Scientist: The target is a bacterial transposase putative helix-turn-helix domain-containing protein, with this sequence: MIIQLTHKTELDPTNVQRGYFARACGTARFAWNRGLAEWNRQYEEGLKPSGPALKKAFNAIKKEEFPWVSDVLRDANSQPFSNLQTAFGNFFKGRAKRPHFKKKGIGDSFYIANDKFRIDENRIRIPKLGWVRMKEPFCRFGKIMGGDGFPDGGQVVCQYRRQDEYHPGNMRKPSGCRCGSGREASGDIV

The starting minibinder is: MSPKEKGIKLIEELAKASEDEVFEIRIRIEDLFIKYNIDSDILESFIKSVKSKLSTIDEESDSYKMLKQHLNVLKMKLRKFNS

Folding the sequences together gives this model.
């Protein structure tokens, strides 16, 4: 049986590392807002916009027009186009309201794919940044499926999804649990 | 404040920005192009403003390299008006 859990961990970044997280969030917001504006423009012109097509168009010009987006992890500027595809899909199916432009400081986050970061004892390695300390040890069982970084009240938080294999005859605990009475030790499905 | 005045103010901020501030100011400048219909006259005024700042800055400085990169971005946008 596959169990999917969501874990939050508070990071202990340096001031330089906090700058990186802010830039990654800003890059994700920029890509979302640019993609949304282009989606709306194409739709009004009778075209059929899509997340993949917008991502391809963005990638074709980003080195020339937005070279600074390469200062942070690539997922920050690429994932927003997949998110737009999902958001409009849900809107057209009546499951959600129309996507809107994002403002700085309101729900800022960025995505990290599971093959792009590493976790050891109490550190997480983030592309183009290096190792960042976690305030609590990571519980090391199970497969990590991806994560999001975001600012939270002057703190930096990494939220990641985890899959764990659970066999009815296996007495092992599910991995990804917190160690003891941790302060950020709750699993949520996100 | 007009889109022109907003853009020139942001270019002035960009020229004075620390490395930590540059990224967000660049995003705010790009947001003008999303929010407003920036015509070629306004875009030329942005280019003129960047050129003016470049003339006062040490060519070997990080600020010069950053503003030069931004100038190239603005010139490319202008070429798209002319195509």
């Amino acid at each position: 049986m596959i169990i999917q859990l969501t874990h939050k961990t508070e990071l202990d970044p340096t001031n330089v590392q906090r700058g990186y997280f802010a830039r990654a969030c800003g890059t994700a917001r920029f890509a979302w807002n640019r993609g949304l504006a282009e989606w709306n423009r194409q739709y009004e012109e009778g075209l059929k916009p899509s997340g993949p097509a917008l991502k391809k168009a963005f990638n074709a010009i980003k080195k020339e027009e937005f070279p600074w987006v390469s200062d942070v992890l690539r997922d920050a500027n690429s994932q927003p186009f997949s998110n737009l595809q999902t958001a409009f899909g849900n809107f057209f199916k009546g499951r959600a309201k129309r996507p809107h432009f994002k403002k700085k400081g309101i729900g800022d986050s960025f995505y990290i794919a599971n093959d792009k970061f590493r976790i050891d004892e109490n550190r997480i390695r983030i592309p183009k940044l290096g190792w960042v300390r976690m305030k609590e040890p990571f519980c090391r069982f199970g497969k990590i499926m991806g994560g999001d970084g975001f600012p939270d009240g002057g703190q930096v938080v990494c939220q990641y999804r985890r899959q764990d294999e659970y066999h009815p005859g296996n007495m092992r605990k599910p991995s990804g649990c917190r160690c003891g009475s941790g302060r950020e030790a709750s699993g949520d499905i996100v | 404040m007009s889109p022109k005045e907003k853009g020139i103010k942001l270019i002035e901020e960009l020229a004075k920005a620390s490395e930590d501030e540059v990224f967000e100011i660049r995003i705010r400048i790009e947001d003008l192009f999303i929010k407003y219909n920036i015509d070629s006259d306004i875009l030329e005024s942005f280019i003129k403003s960047v050129k003016s700042k470049l003339s006062t800055i040490d060519e070997e400085s990080d600020s010069y390299k950053m503003l030069k990169q931004h100038l190239n971005v603005l010139k490319m946008k202008l070429r798209k008006f002319n195509s």

Colleague: All structures and effects on binding here are computed predictions, and none has been tested experimentally.

Scientist: What does Ile27Gln do? In the binder's second helix, Ile27 rests against the target's Gly26 and Phe30.

Colleague: It gives a predicted loss, so the starting design remains the incumbent. Glutamine still reaches the target's Phe30 but loses Gly26. Glycine leaves a shallow space on a helix surface, which a branched hydrocarbon probably fills better than a polar amide.

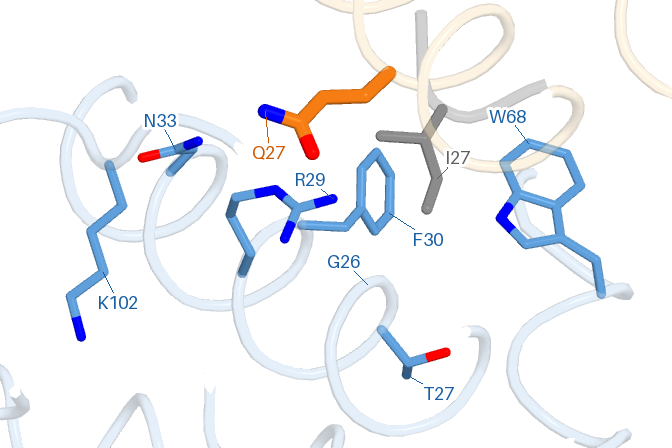
Ile27Gln, with the old side chain in gray, the new one in orange and target residues, including Gly26 and Phe30, in blue. Only one of the repeated predictions is pictured each time, with dashes for its possible hydrogen bonds; some don't hold up in repeat predictions, and the text doesn't count them.

Scientist: How about Arg26His/Gln69Glu? The binder's Arg26 lies against target Trp68, and its Gln69, in the fourth helix, touches target Pro67.

Colleague: Predicted affinity is about the same, and neither substitution is kept. Both new side chains retain the old partners. Histidine may offer the tryptophan a flat face much as arginine does, though the pair could hide opposing effects.

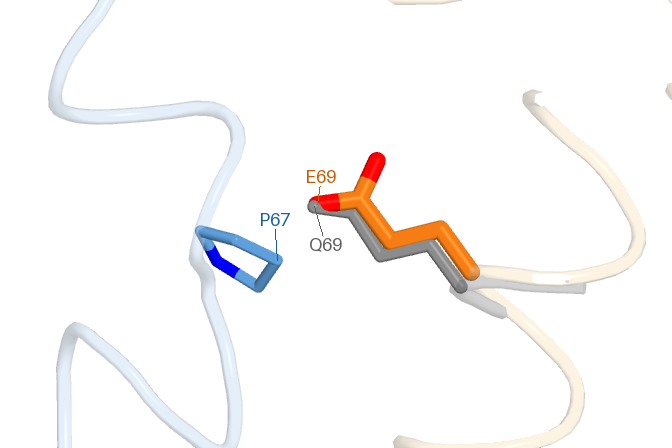
Gln69Glu beside the target's Pro67.

Scientist: Binder Glu24, in the second helix, forms a salt bridge with target Arg29 and touches target Lys104. What happens with Glu24Pro?

Colleague: That design scores far below the incumbent, and no reliable bound arrangement emerges. Proline removes the negative charge facing two basic residues and can also distort a helix. Either could contribute.

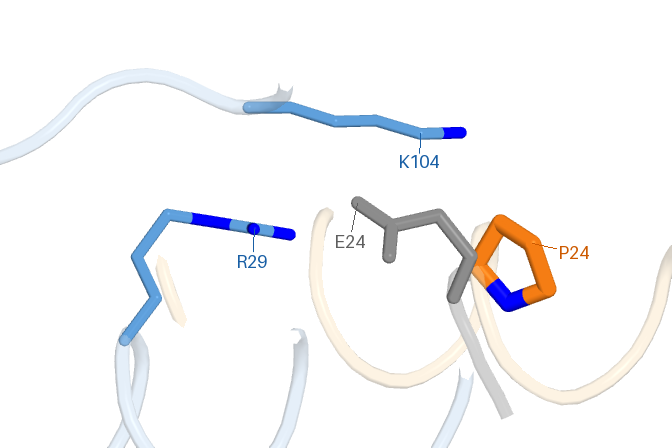
Glu24Pro with the target's Arg29 and Lys104.

Scientist: And Glu30Lys? Further along that helix, Glu30 sits against the target's Phe30 and Phe66.

Colleague: It is expected to hurt badly. The binder's placement becomes uncertain, so there are no new contacts to interpret. A long, positive side chain may simply fit poorly among these aromatic rings.

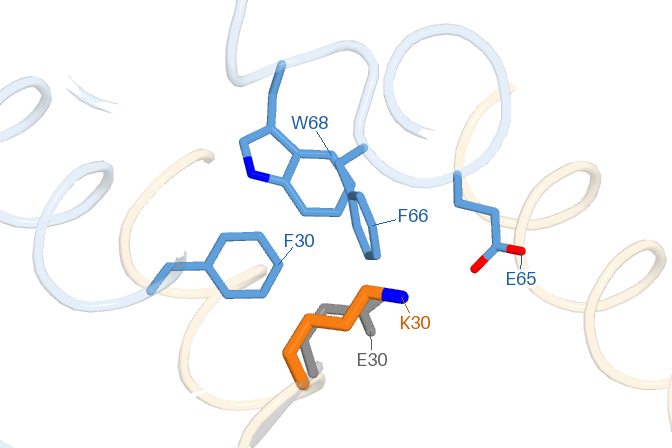
Glu30Lys, overlaid on the earlier design's pose, near target Phe30, Phe66 and Trp68.

Scientist: What about Glu24Tyr, replacing the acid that meets target Arg29 and Lys104 with a ring?

Colleague: Predicted affinity is lower. Tyrosine touches the target's Ala22 and Lys104 and hydrogen-bonds to the Ala22 backbone. However, the salt bridge is gone, and binder Ile27 loses contact with target Phe30. The new interactions apparently do not repay those losses.

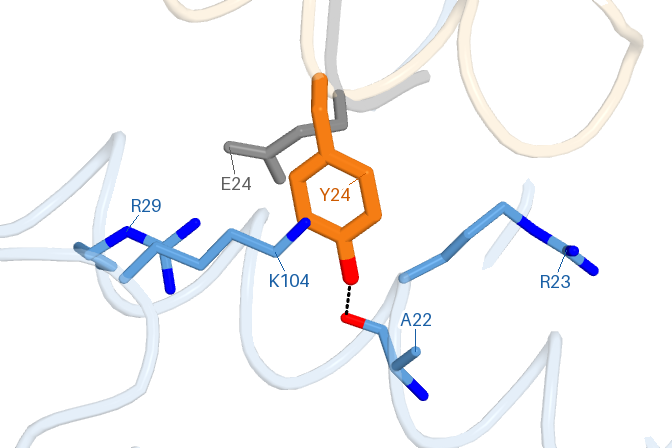
Glu24Tyr among the target's Ala22, Arg23, Arg29 and Lys104.

Scientist: How does Arg26Ile fare, where the arginine leans on target Trp68?

Colleague: It brings a large predicted loss, with no dependable model of the complex. Being hydrophobic does not seem sufficient beside this tryptophan. Isoleucine branches close to the backbone and lacks the flat group that arginine and histidine share, which may matter here.

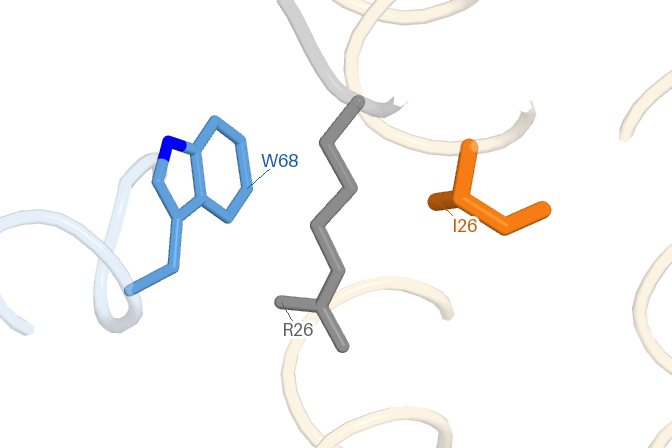
Arg26Ile, placed on the earlier design's pose, beside target Trp68.

Scientist: Take Glu30Arg/Val73Ile. The glutamate contacts target Phe30 and Phe66, while the valine, in the binder's fourth helix, contacts target Glu65.

Colleague: Together they score far below the incumbent, and the binder cannot be positioned with confidence. The resemblance to Glu30Lys suggests that a long, positive residue is again unwelcome, but the effect of Val73Ile cannot be separated out.

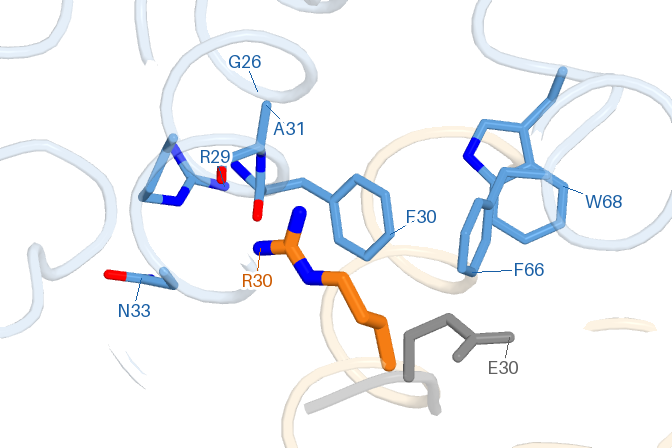
Glu30Arg, superimposed on the earlier design's pose, with target residues including Phe30, Phe66 and Trp68.

Scientist: What of Glu24Asn/Arg26Tyr? That changes both the residue meeting target Arg29 and Lys104 and the one against target Trp68.

Colleague: Predicted affinity is much lower, and the binding geometry is unresolved. Neutral asparagine cannot make the salt bridge, which fits the earlier losses at binder position 24, although the tyrosine may share responsibility.

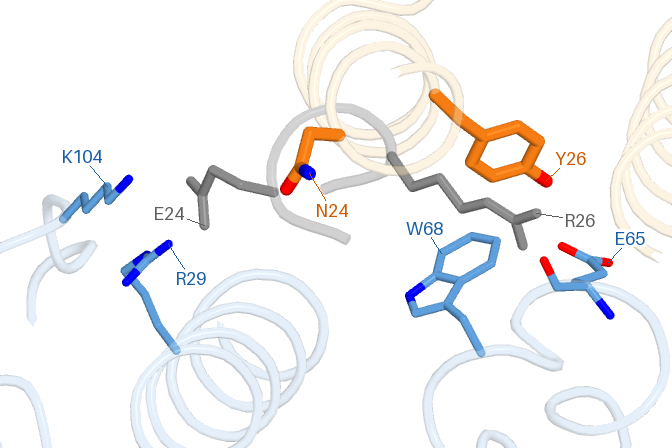
Glu24Asn/Arg26Tyr, overlaid on the earlier design's pose, with target Arg29, Glu65, Trp68 and Lys104.

Scientist: And Asp31Glu/Asn37Pro? Neither Asp31, in the binder's second helix, nor Asn37, in a loop, has a consistent target contact.

Colleague: The pair gives a predicted gain and becomes the incumbent. Glu31 forms a salt bridge with target Arg29 and a hydrogen bond with target Asn33, while Pro37 still has no steady partner. Binder Lys80 also gains a salt bridge to target Glu64. Glutamate's extra methylene plausibly brings its charge within reach of the arginine, but proline could help by stiffening the loop, so neither gets sole credit.

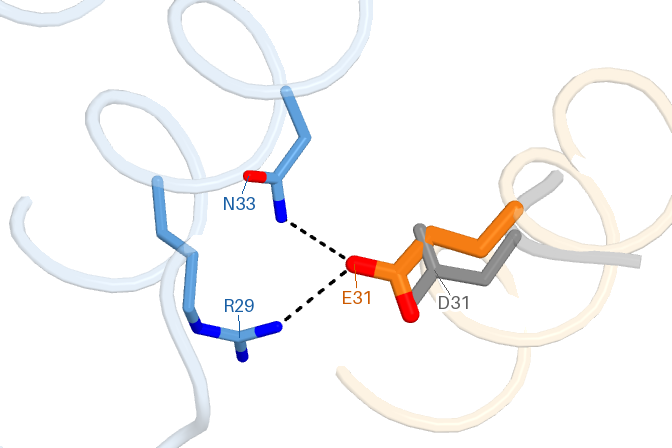
Asp31Glu with the target's Arg29 and Asn33.

Scientist: On that background, what does Glu24Arg do? The glutamate still pairs with target Arg29 and touches target Lys104.

Colleague: It scores below the new incumbent. Arginine gives up the salt bridge and puts a positive charge near target Lys104, where repulsion is likely. The bridge from binder Lys80 to target Glu64 disappears too. Having Glu31 on the binder apparently does not make Glu24 dispensable.

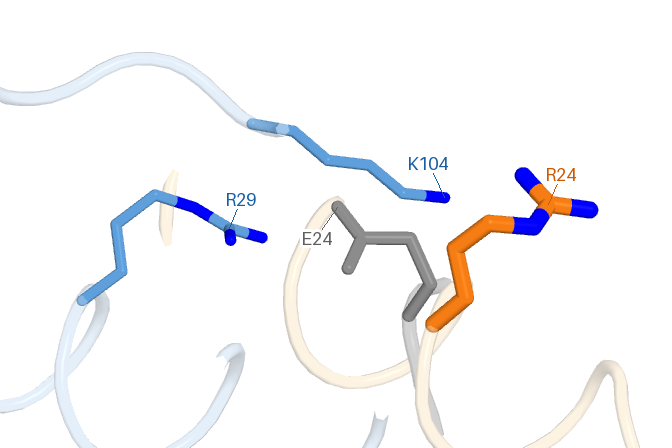
Glu24Arg near the target's Arg29 and Lys104.

Scientist: What happens with Glu30Ile, at the contact with target Phe30 and Phe66?

Colleague: There is a large predicted loss, and the binder has no clear placement. Isoleucine is uncharged, so added positive charge cannot explain every loss here. Despite its aromatic neighbors, this position may need the acidic group itself.

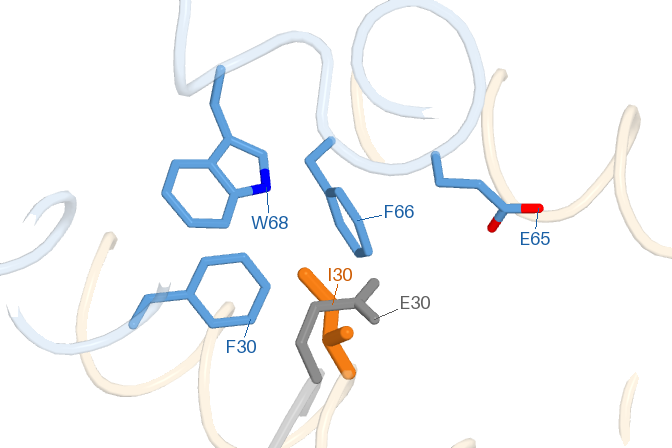
Glu30Ile with target Phe30, Glu65, Phe66 and Trp68.

Scientist: Consider Phe23Ile/Arg26Tyr. In the binder's second helix, Phe23 lies against target Arg23 and Trp68, and binder Arg26 shares that tryptophan.

Colleague: The design scores about level with the incumbent, which stays. Both replacements keep their partners, although a contact between binder Val73 and target Pro67 drops out. Binder position 23 seems able to pack without a ring, at least in this pairing.

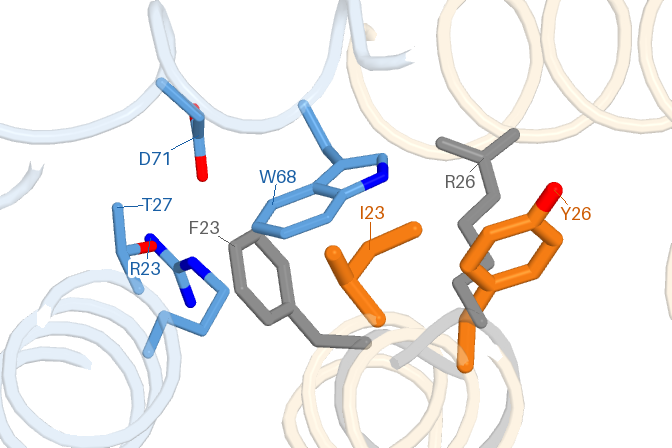
Phe23Ile/Arg26Tyr with target Arg23, Thr27, Trp68 and Asp71.

Scientist: How about Lys80Arg? This lysine in the fourth helix forms salt bridges with the target's Glu64 and Glu65.

Colleague: Predicted affinity is much higher, making this the incumbent. Arginine retains both bridges and also nestles against target Ile61 and Glu65, while binder Lys77 adds packing against that same Glu65. The charge is unchanged, so the benefit probably comes from arginine's reach and its broad guanidinium group, which is well suited to engaging neighboring carboxylates.

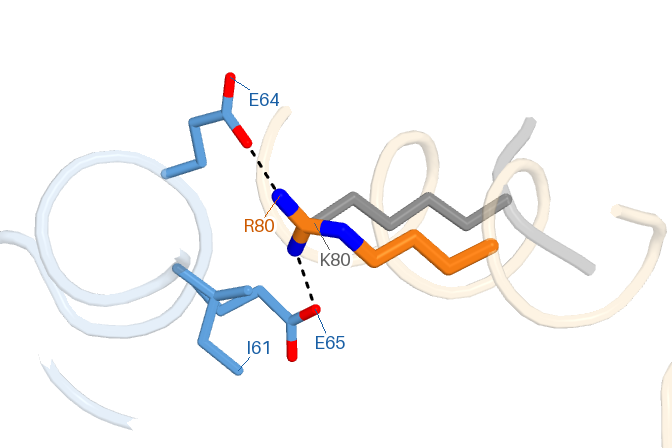
Lys80Arg with the target's Ile61, Glu64 and Glu65.

Scientist: And Glu30Asp, shortening the side chain that meets target Phe30 and Phe66?

Colleague: It is expected to help, and it is carried forward. Aspartate keeps both contacts and adds a hydrogen bond to target Trp68. Binder Phe23 now touches target Asp71, and binder Ile27 and Glu31 pick up target Phe30, though the packing just gained by binder Lys77 and Arg80 is lost. The shorter acid may place its carboxylate better while letting the second helix settle against the target.

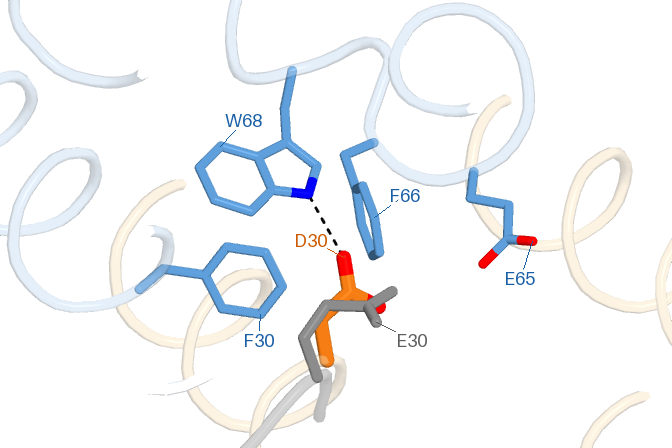
Glu30Asp among target Phe30, Glu65, Phe66 and Trp68.

Scientist: What does Glu24Thr do at the contact with target Arg29 and Lys104?

Colleague: It scores far below the incumbent. Threonine touches only target Ala22. Binder Phe23 loses target Trp68 and Asp71, and binder Ile27 loses target Phe30. Meanwhile binder Lys35 meets target Phe101, and binder Arg28 approaches the similarly charged target Lys104. This suggests that the helix shifts without its salt bridge, though losing the bridge does not by itself explain why threonine costs more than tyrosine or arginine.

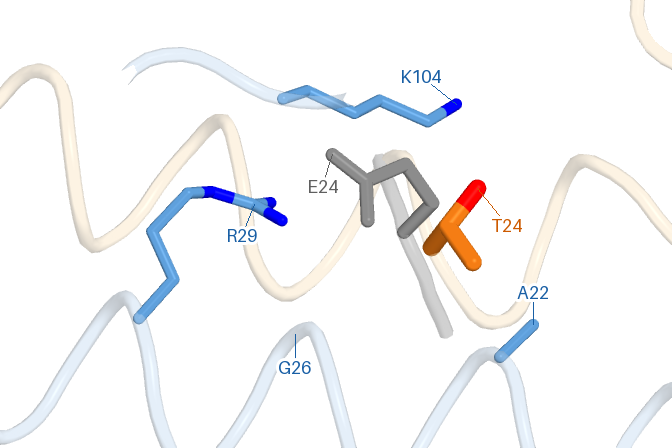
Glu24Thr with target Ala22, Gly26, Arg29 and Lys104.

Scientist: Binder Phe23 contacts the target's Arg23, Trp68 and Asp71 in the incumbent. What about Phe23Tyr?

Colleague: Predicted affinity is essentially unchanged, so phenylalanine stays. Tyrosine preserves those contacts and adds hydrogen bonds to target Thr27 and the backbone of target Trp68. These may only offset the cost of taking its hydroxyl out of water.

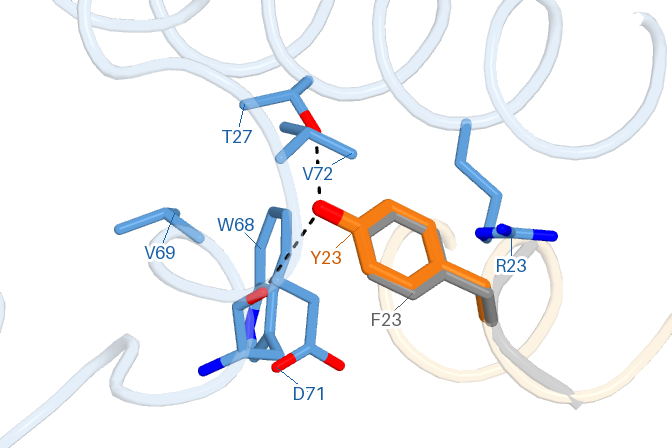
Phe23Tyr with target residues including Arg23, Thr27, Trp68 and Asp71.

Scientist: How does Arg26Tyr fare alone, replacing the arginine against target Trp68?

Colleague: It is expected to hurt. Tyrosine still touches the tryptophan, but binder Phe23 loses target Trp68 and Asp71, and binder Ile27 loses target Phe30. Elsewhere, binder Asp20 reaches target Val16, and binder Glu24 adds contact with target Ala22 and a salt bridge to target Lys104. The ring may displace more valuable packing. Its earlier tolerance alongside Phe23Ile suggests that the effect depends on its neighbors.

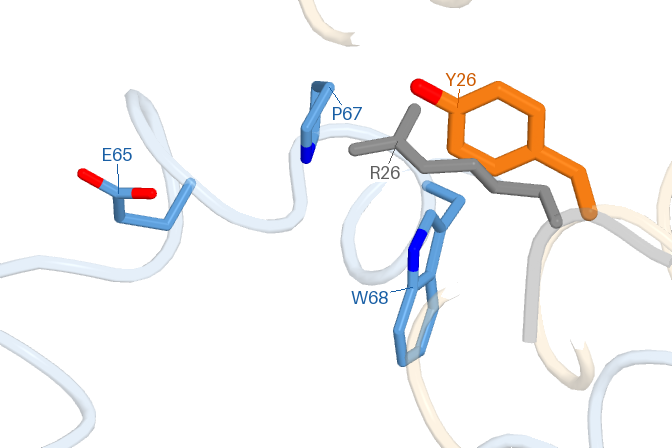
Arg26Tyr near target Glu65, Pro67 and Trp68.

Scientist: And Gln69Tyr, where the glutamine rests on target Pro67?

Colleague: That is a large predicted loss. Tyrosine keeps the proline contact, but binder Val73 loses target Glu65 and Pro67, and binder Phe23 loses target Asp71. The bulky ring may push the fourth helix away, whereas glutamate, close to glutamine in size, is tolerated in the earlier pair.

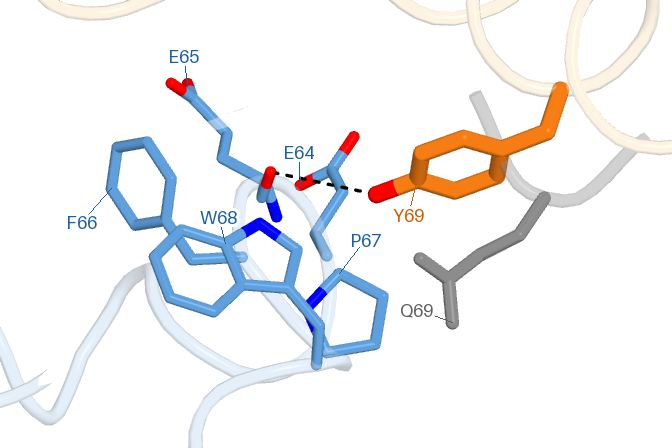
Gln69Tyr with target residues including Glu65, Pro67 and Trp68.

Scientist: Which design comes out best overall?

Colleague: The one carrying Glu30Asp/Asp31Glu/Asn37Pro/Lys80Arg. Its predicted affinity is far higher than the starting design's, and its interface is modeled with confidence. Its sequence is: MSPKEKGIKLIEELAKASEDEVFEIRIRIDELFIKYPIDSDILESFIKSVKSKLSTIDEESDSYKMLKQHLNVLKMKLRRFNS

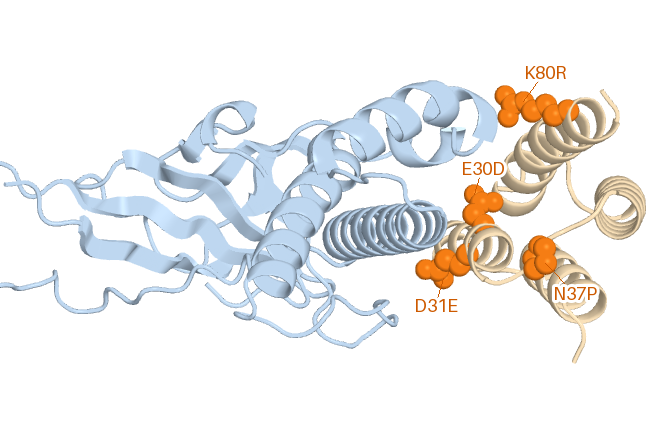
The final complex, with the target in pale blue, the binder in pale orange and side chains that differ from the start as orange spheres.

Scientist: So what does this target want from a binder?

Colleague: The predictions favor two helices that combine close packing with complementary charge. On the binder's second helix, they favor glutamate at position 24 facing target Arg29, with another at 31, although that one's benefit is seen only together with the loop proline at 37. Position 30 prefers an acid, especially aspartate, among the target's Phe30, Phe66 and Trp68. Around it, binder Ile27 and the unvaried Ile34 cover target Phe30, while binder Phe23 and Arg26 meet target Trp68. Tyrosine serves about equally well at 23.

On the fourth helix, they favor arginine at 80 against the target's Glu64 and Glu65, supported by binder Val73, Met76 and Lys77, and a modestly sized residue at 69 beside target Pro67.

They argue against giving up the binder's acids at 24 or 30, or placing glutamine at 27, isoleucine at 26 or tyrosine at 69. Tyrosine at 26 is also unfavorable on its own. New contacts are not expected to help when they come at the expense of the Glu24 salt bridge or the packing around the target's Phe30 and Trp68.